Q: Which surface of the target does this binder cover?

A: The target is the cell division protein ZapA from Bacillota. The 64-residue minibinder lies across a largely hydrophobic helical surface, and its tail pairs with the edge of a target strand. All structures and binding outcomes here are computed predictions, not measurements.

Q: Here is the target: MVSRKKEIAKVAVEIFGEKYVIKGPEDPDYIQLLADRVDQKMHELSIKCPNLSVSKLAVLTAINLADELSKLQEDYDHLVNLLEEKKRLGSLEAEMGPRLRQSQAT

And the starting binder, our first baseline: MDEDKEKIKKLRKELPKLLALIMIDLEIAAANGDFSEEELEELKKRVEEAAKKFGAKQLDIEKE

Folding the sequences together gives this model.
Amino acid sequence: MVSRKKEIAKVAVEIFGEKYVIKGPEDPDYIQLLADRVDQKMHELSIKCPNLSVSKLAVLTAINLADELSKLQEDYDHLVNLLEEKKRLGSLEAEMGPRLRQSQAT
Amino acid sequence: MDEDKEKIKKLRKELPKLLALIMIDLEIAAANGDFSEEELEELKKRVEEAAKKFGAKQLDIEKE
């Protein structure tokens, strides 16, 4: 068995009535799943905003996803900061556990 | 502690998925001709920066 880098998949998909080929270093089934989810979101928005062109609908969908992205990035950054704070407090506690004031004096 | 690490793992899994969806949408927008690349450039730049940060793999999309 030959060990290889992840291959470039090439997947033909249909998104909102148009045909595309998506290429990338991902599992073909995962690429199909992504395409299906984009199609679903565009379909949902088309009900709320009828008569938009495919291009405008895609931009509107991307903007909604970017808003969600911003919220998740904030959560991520917050959690990373909390983890670093806990590490800092843990280091202070380990330092303080014996006798904190050893280094004072003179 | 284990909860915070688990949440970070979930976000590291979800953020690349979301970025991939946005990248697909932006390429669809460009492929269908209502927007110039110039009009989409700022949003594409922001998405590409986030994609690097969170390890989202690049997908190339062509209309048939």

The opening round swaps binder residues with L11Q and L59V. L11 rests on target L72, D75 and Y76, and L59 on target I22. Would the predicted grip strengthen?

A: No, it weakens greatly, so both swaps are dropped. Their partners remain, and Q11 adds a hydrogen bond to the target's Y76 backbone. Burying a polar amide may cost more than that bond repays, though V59 could share the blame.

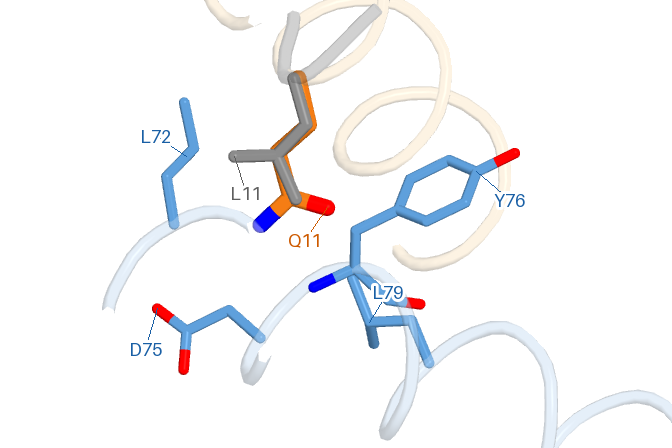
L11Q beside target L72, D75, Y76 and L79, with the old side chain gray, the new orange and target residues blue. These views use one predicted model apiece and draw its polar contacts as dashes; the description keeps to bonds found in a majority of the models.

Q: L18 touches target L65, E68 and L69, while E62 pairs backbones with target V21 and forms a salt bridge with K23. Do L18R and E62P weaken or strengthen modelled binding?

A: They weaken it sharply, and no reliable binding position emerges. Plausibly, arginine brings charge among leucines, while proline lacks the backbone NH used in strand pairing.

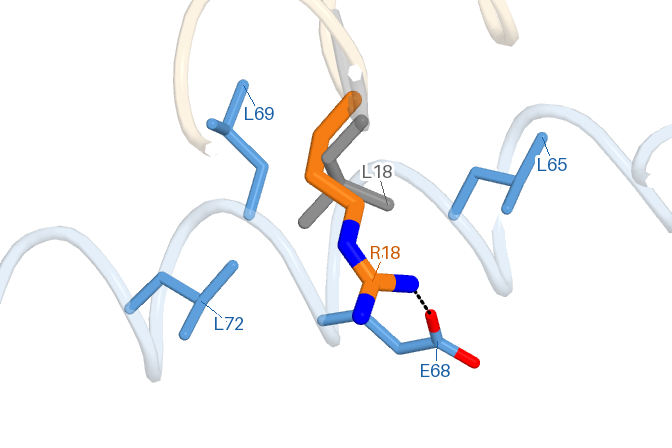
L18R with target L65, E68, L69 and L72.

Q: L21F and E62N alter a leucine against target L34, R37 and V38, and that same glutamate. Is binding predicted to be better or worse than the baseline's?

A: Worse. F21 keeps those neighbours, and N62 keeps the backbone pairing but loses the salt bridge. The missing charge or the bulkier ring could be responsible.

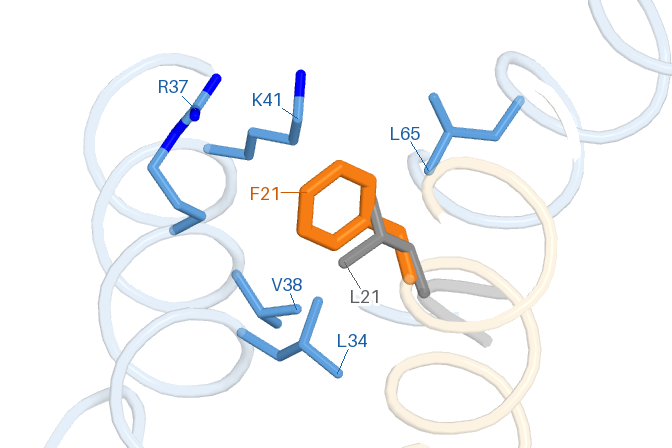
L21F among target L34, R37, V38 and L65.

Q: L19 leans on target L69, and A29 makes a backbone hydrogen bond with target S55. Would L19F and A29L tighten the modelled grip?

A: No, it becomes far weaker, and the binder's placement is uncertain. Both side chains grow, so crowding is a possible cause.

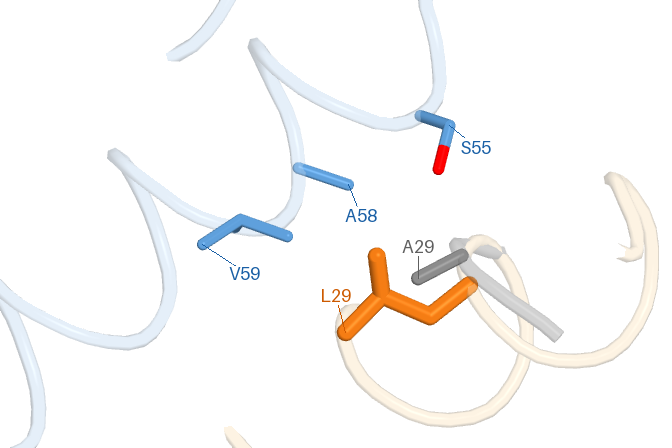
A29L near target S55, A58 and V59.

Q: F54 lies against target Q73 and Y76, and E64 pairs backbones with target K19. Do F54K and E64D weaken or strengthen predicted binding?

A: They weaken it severely, leaving no trustworthy arrangement to inspect. Trading an aromatic contact for a charge may hurt, but its effect cannot be separated from D64's.

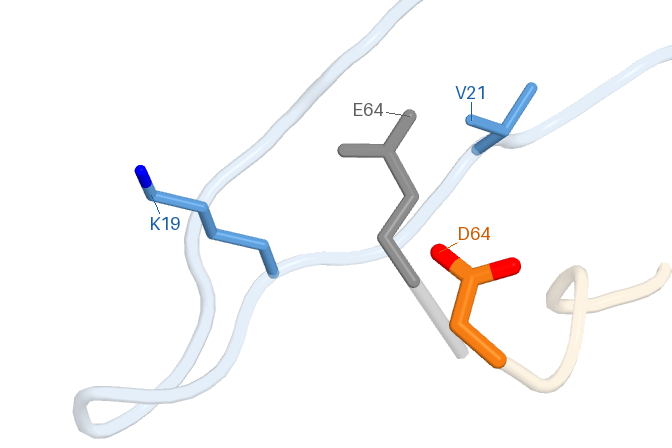
E64D, laid onto the earlier design's pose, with target K19 and V21.

Q: L21M changes the leucine on target L34, R37 and V38, and D60K a backbone partner of target K23. Should we expect better or worse binding?

A: About the same, so the baseline stays. M21 exchanges target L34 for L65, and K60 keeps the pairing. Position 60 seems tolerant because it works through its backbone.

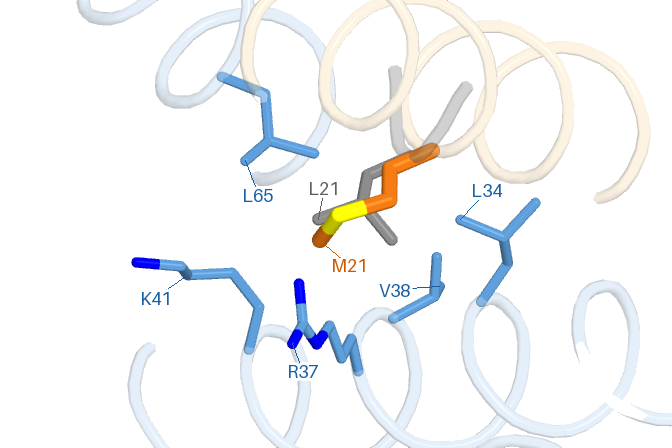
L21M among target L34, R37, V38 and L65.

Q: K57 touches target P25 and E26, near the target's positive K6, and E64 pairs with target K19. Would K57D and E64Y strengthen the computed grip?

A: No, they weaken it. D57 gains a salt bridge to target K6 but sits near negative E26, while Y64 adds target A12, Y20 and V21. One repulsion may simply replace another; the contacts don't clearly explain the loss.

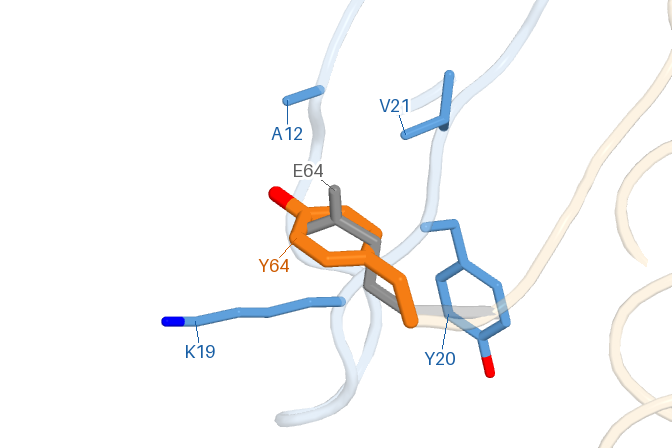
E64Y beside target A12, K19, Y20 and V21.

Q: I61 sits on target Y20 and I22, and E64 on target K19. Do I61V and E64V weaken or strengthen predicted binding?

A: They strengthen it, and both enter the baseline. V61 keeps its partners, V64 adds target Y20, and binder L59 reaches target G24. Valine favors extended backbones, so the pair may steady the tail.

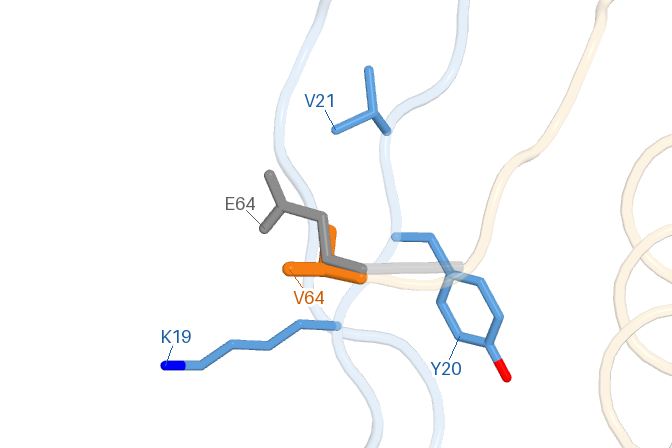
E64V beside target K19, Y20 and V21.

Q: A50 only grazes target L69 and Q73, while K63 touches target Y20 and forms a salt bridge with E18. Is A50H with K63A expected to bind better or worse?

A: Far worse. H50 still makes little contact, and A63 keeps only Y20. Losing that bridge probably matters, and another, from binder K53 to target D77, disappears too.

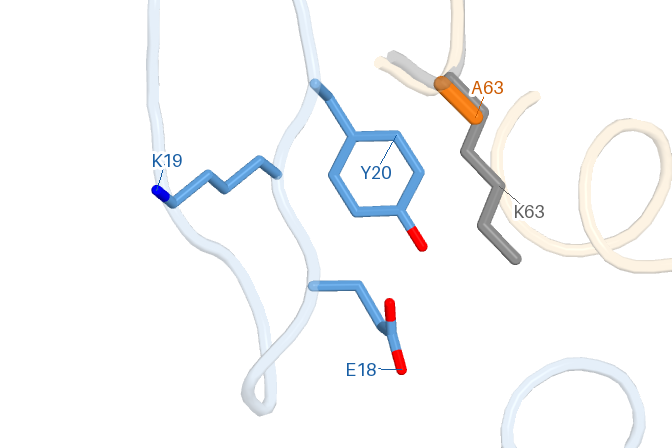
K63A with target E18, K19 and Y20.

Q: I8 nestles among target Y76, L79, V80 and L83, and A20 meets target L34. Would I8L and A20M improve the modelled grip?

A: No, it stays roughly level, and neither is kept. L8 loses L79, while M20 gains target Y30, so small effects may cancel.

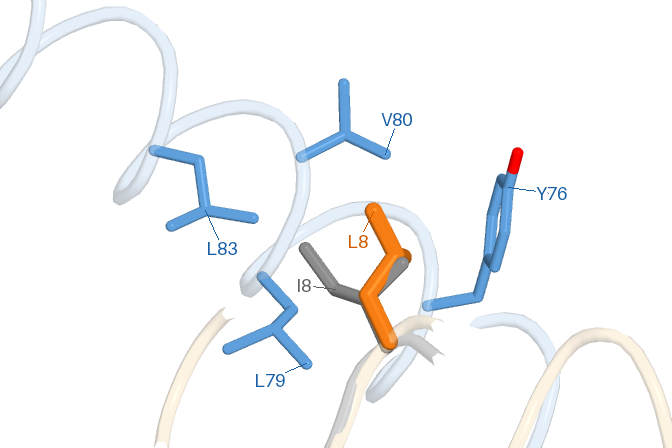
I8L among target Y76, L79, V80 and L83.

Q: L11F changes the leucine on target L72, D75 and Y76, and E62G the partner of target V21 and K23. Does predicted binding weaken or strengthen?

A: It weakens greatly. F11 adds target L79, but G62 retains only the backbone pairing, and binder K53 loses its bridge too. Lost charge pairs and a floppier strand are plausible causes, as is the ring's bulk.

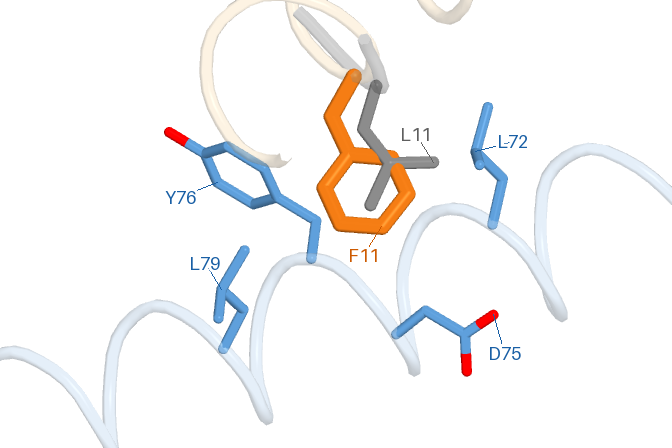
L11F against target L72, D75, Y76 and L79.

Q: R12 rests on target Y76 and hydrogen-bonds to it, while A50 skims target L69 and Q73. Is the prediction for R12W with A50H better or worse?

A: Worse than the baseline. W12 touches Y76 without the hydrogen bond, and H50 finds no consistent partner. The bond may matter, though H50 has appeared in a losing pair before.

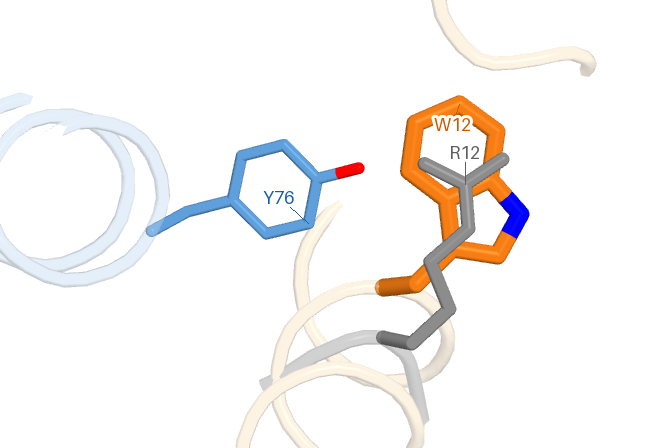
R12W next to target Y76.

Q: L19 contacts target L69, and D34 hydrogen-bonds to target S53 and touches S55. Would L19Y and D34S strengthen the expected grip?

A: No, they loosen it. Y19 adds a hydrogen bond to target Q73, and S34 bonds to the S55 backbone instead of S53. Binder L26 and I28 lose target A62 and A58 respectively, suggesting a less snug helix.

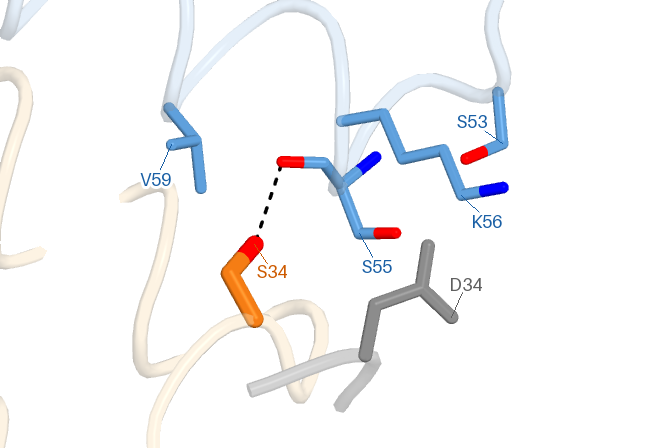
D34S near target S53, S55, K56 and V59.

Q: I28 fits against target I15, Y20 and A58, and K63 bridges to target E18. Do I28L and K63E weaken or strengthen computed binding?

A: They weaken it by a wide margin. L28 loses A58, and E63 puts negative charge beside E18. Together with the K63A round, this suggests a positive charge belongs there, though neither swap appears alone.

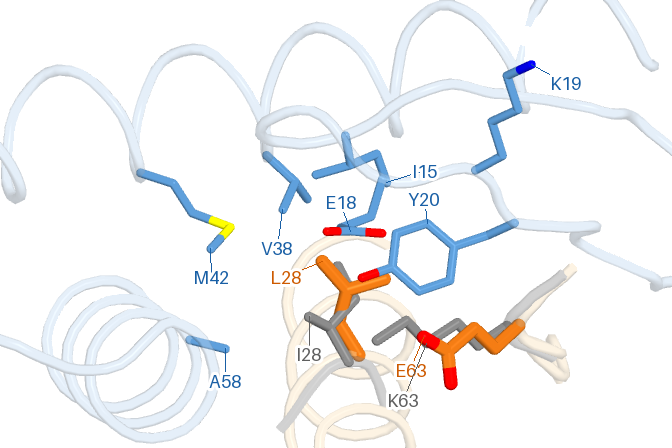
I28L and K63E with target I15, E18, Y20 and A58.

Q: F54 covers target Q73 and Y76, while K57 touches target P25 and E26, bonding to the P25 backbone. Would F54T with K57M be predicted to bind better or worse?

A: Much worse, with no dependable model of the complex. Removing the ring is again a suspect, although M57 may contribute.

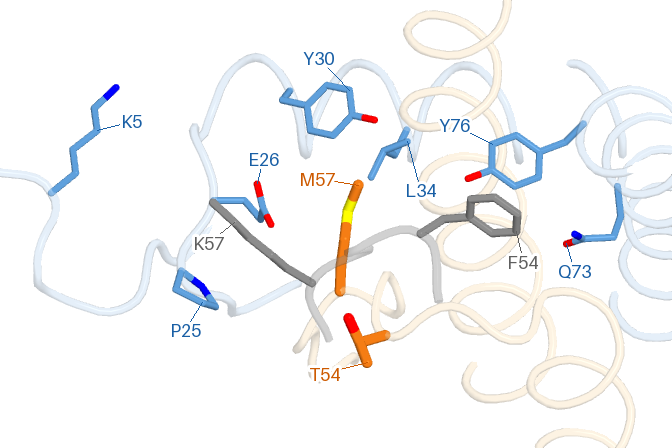
K57M and F54T with target P25, E26, Q73 and Y76.

Q: D34 hydrogen-bonds to target S53, and D60 pairs backbones with target K23. Would D34E and D60T strengthen the modelled grip?

A: Yes, and both join the baseline. Their partners are unchanged, so the contacts don't explain the gain. Glutamate may reach S53 more comfortably, and threonine generally suits strands.

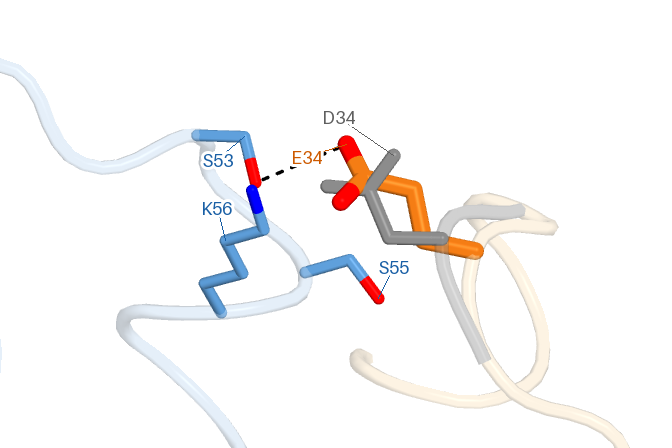
D34E near target S53, S55 and K56.

Q: F54A removes the ring on target Q73 and Y76, and K57T shortens the residue on target P25 and E26. Does expected binding weaken or strengthen?

A: It weakens drastically. T57 gains a hydrogen bond to E26, but A54 makes no lasting contact. Every pair that replaces F54 fares badly, which points toward the ring's packing.

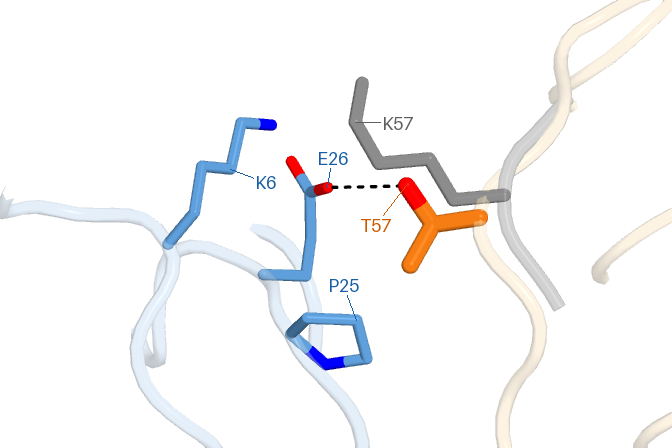
K57T beside target K6, P25 and E26.

Q: A20 touches target L34, and D25 lies against target A58, T61 and A62. Is A20Q with D25L predicted to bind better or worse?

A: Better, and this becomes the baseline. Q20 hydrogen-bonds to target E26 and Y30, while L25 keeps the old contacts and adds target V38 and M42. Leucine probably suits this greasy patch better than a carboxylate, but either swap could drive the gain.

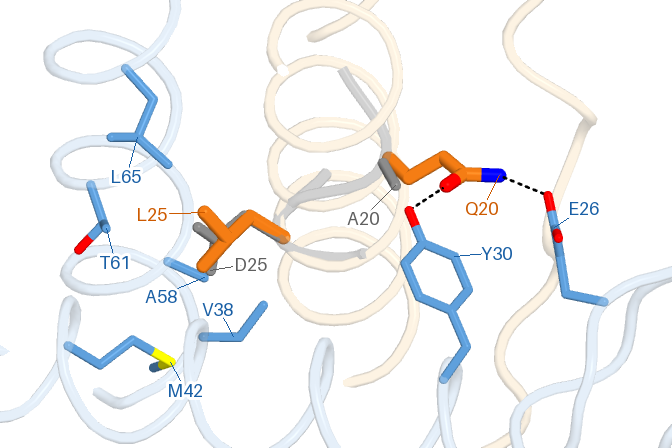
D25L and A20Q with target E26, Y30, V38, M42, A58 and T61.

Q: A50 brushes target L69 and Q73, and E62 holds target V21 and K23. Would A50G and E62D strengthen the predicted grip?

A: No, it stays about where it was, as does the baseline. G50 only grazes Q73, and D62 preserves both the pairing and the salt bridge, suggesting that charge matters more than length here.

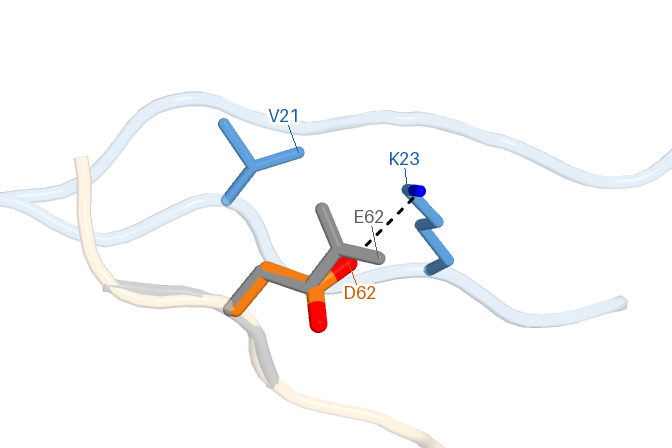
E62D with target V21 and K23.

Q: Which design comes out best overall?

A: The one carrying A20Q, D25L, D34E, D60T, I61V and E64V. It is predicted to bind far better than the start, with a confidently modelled interface.

Its sequence is: MDEDKEKIKKLRKELPKLLQLIMILLEIAAANGEFSEEELEELKKRVEEAAKKFGAKQLTVEKV

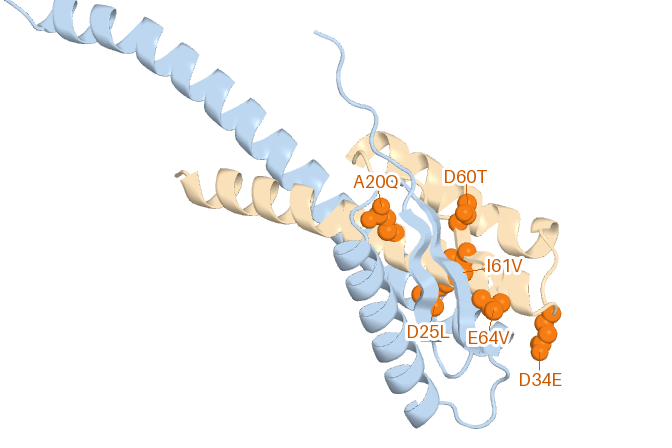
The whole final complex, with the target pale blue, the binder pale orange and side chains that differ from the start as orange spheres.

Q: What does this target want from a binder?

A: The swaps all come in pairs, so individual preferences are inferences. The predictions favor an aliphatic face on the binder's first helix: I8, L11, L18, L19, L21, I22, L25 and I28. They also favor keeping aromatic F54 against target Q73 and Y76. Around that core, binder R12, Q20 and E34 supply hydrogen bonds.

In the tail, they favor strand-forming residues such as T60, V61 and V64, an acid at 62 facing target K23, and a positive charge at 63 facing target E18. They disfavor polar or charged residues at binder positions 11 and 18, aromatic rings at 11, 19 and 21, and proline or glycine at 62. Extra contacts alone are a poor guide, since several variants gain them while losing established ones and are predicted to bind worse.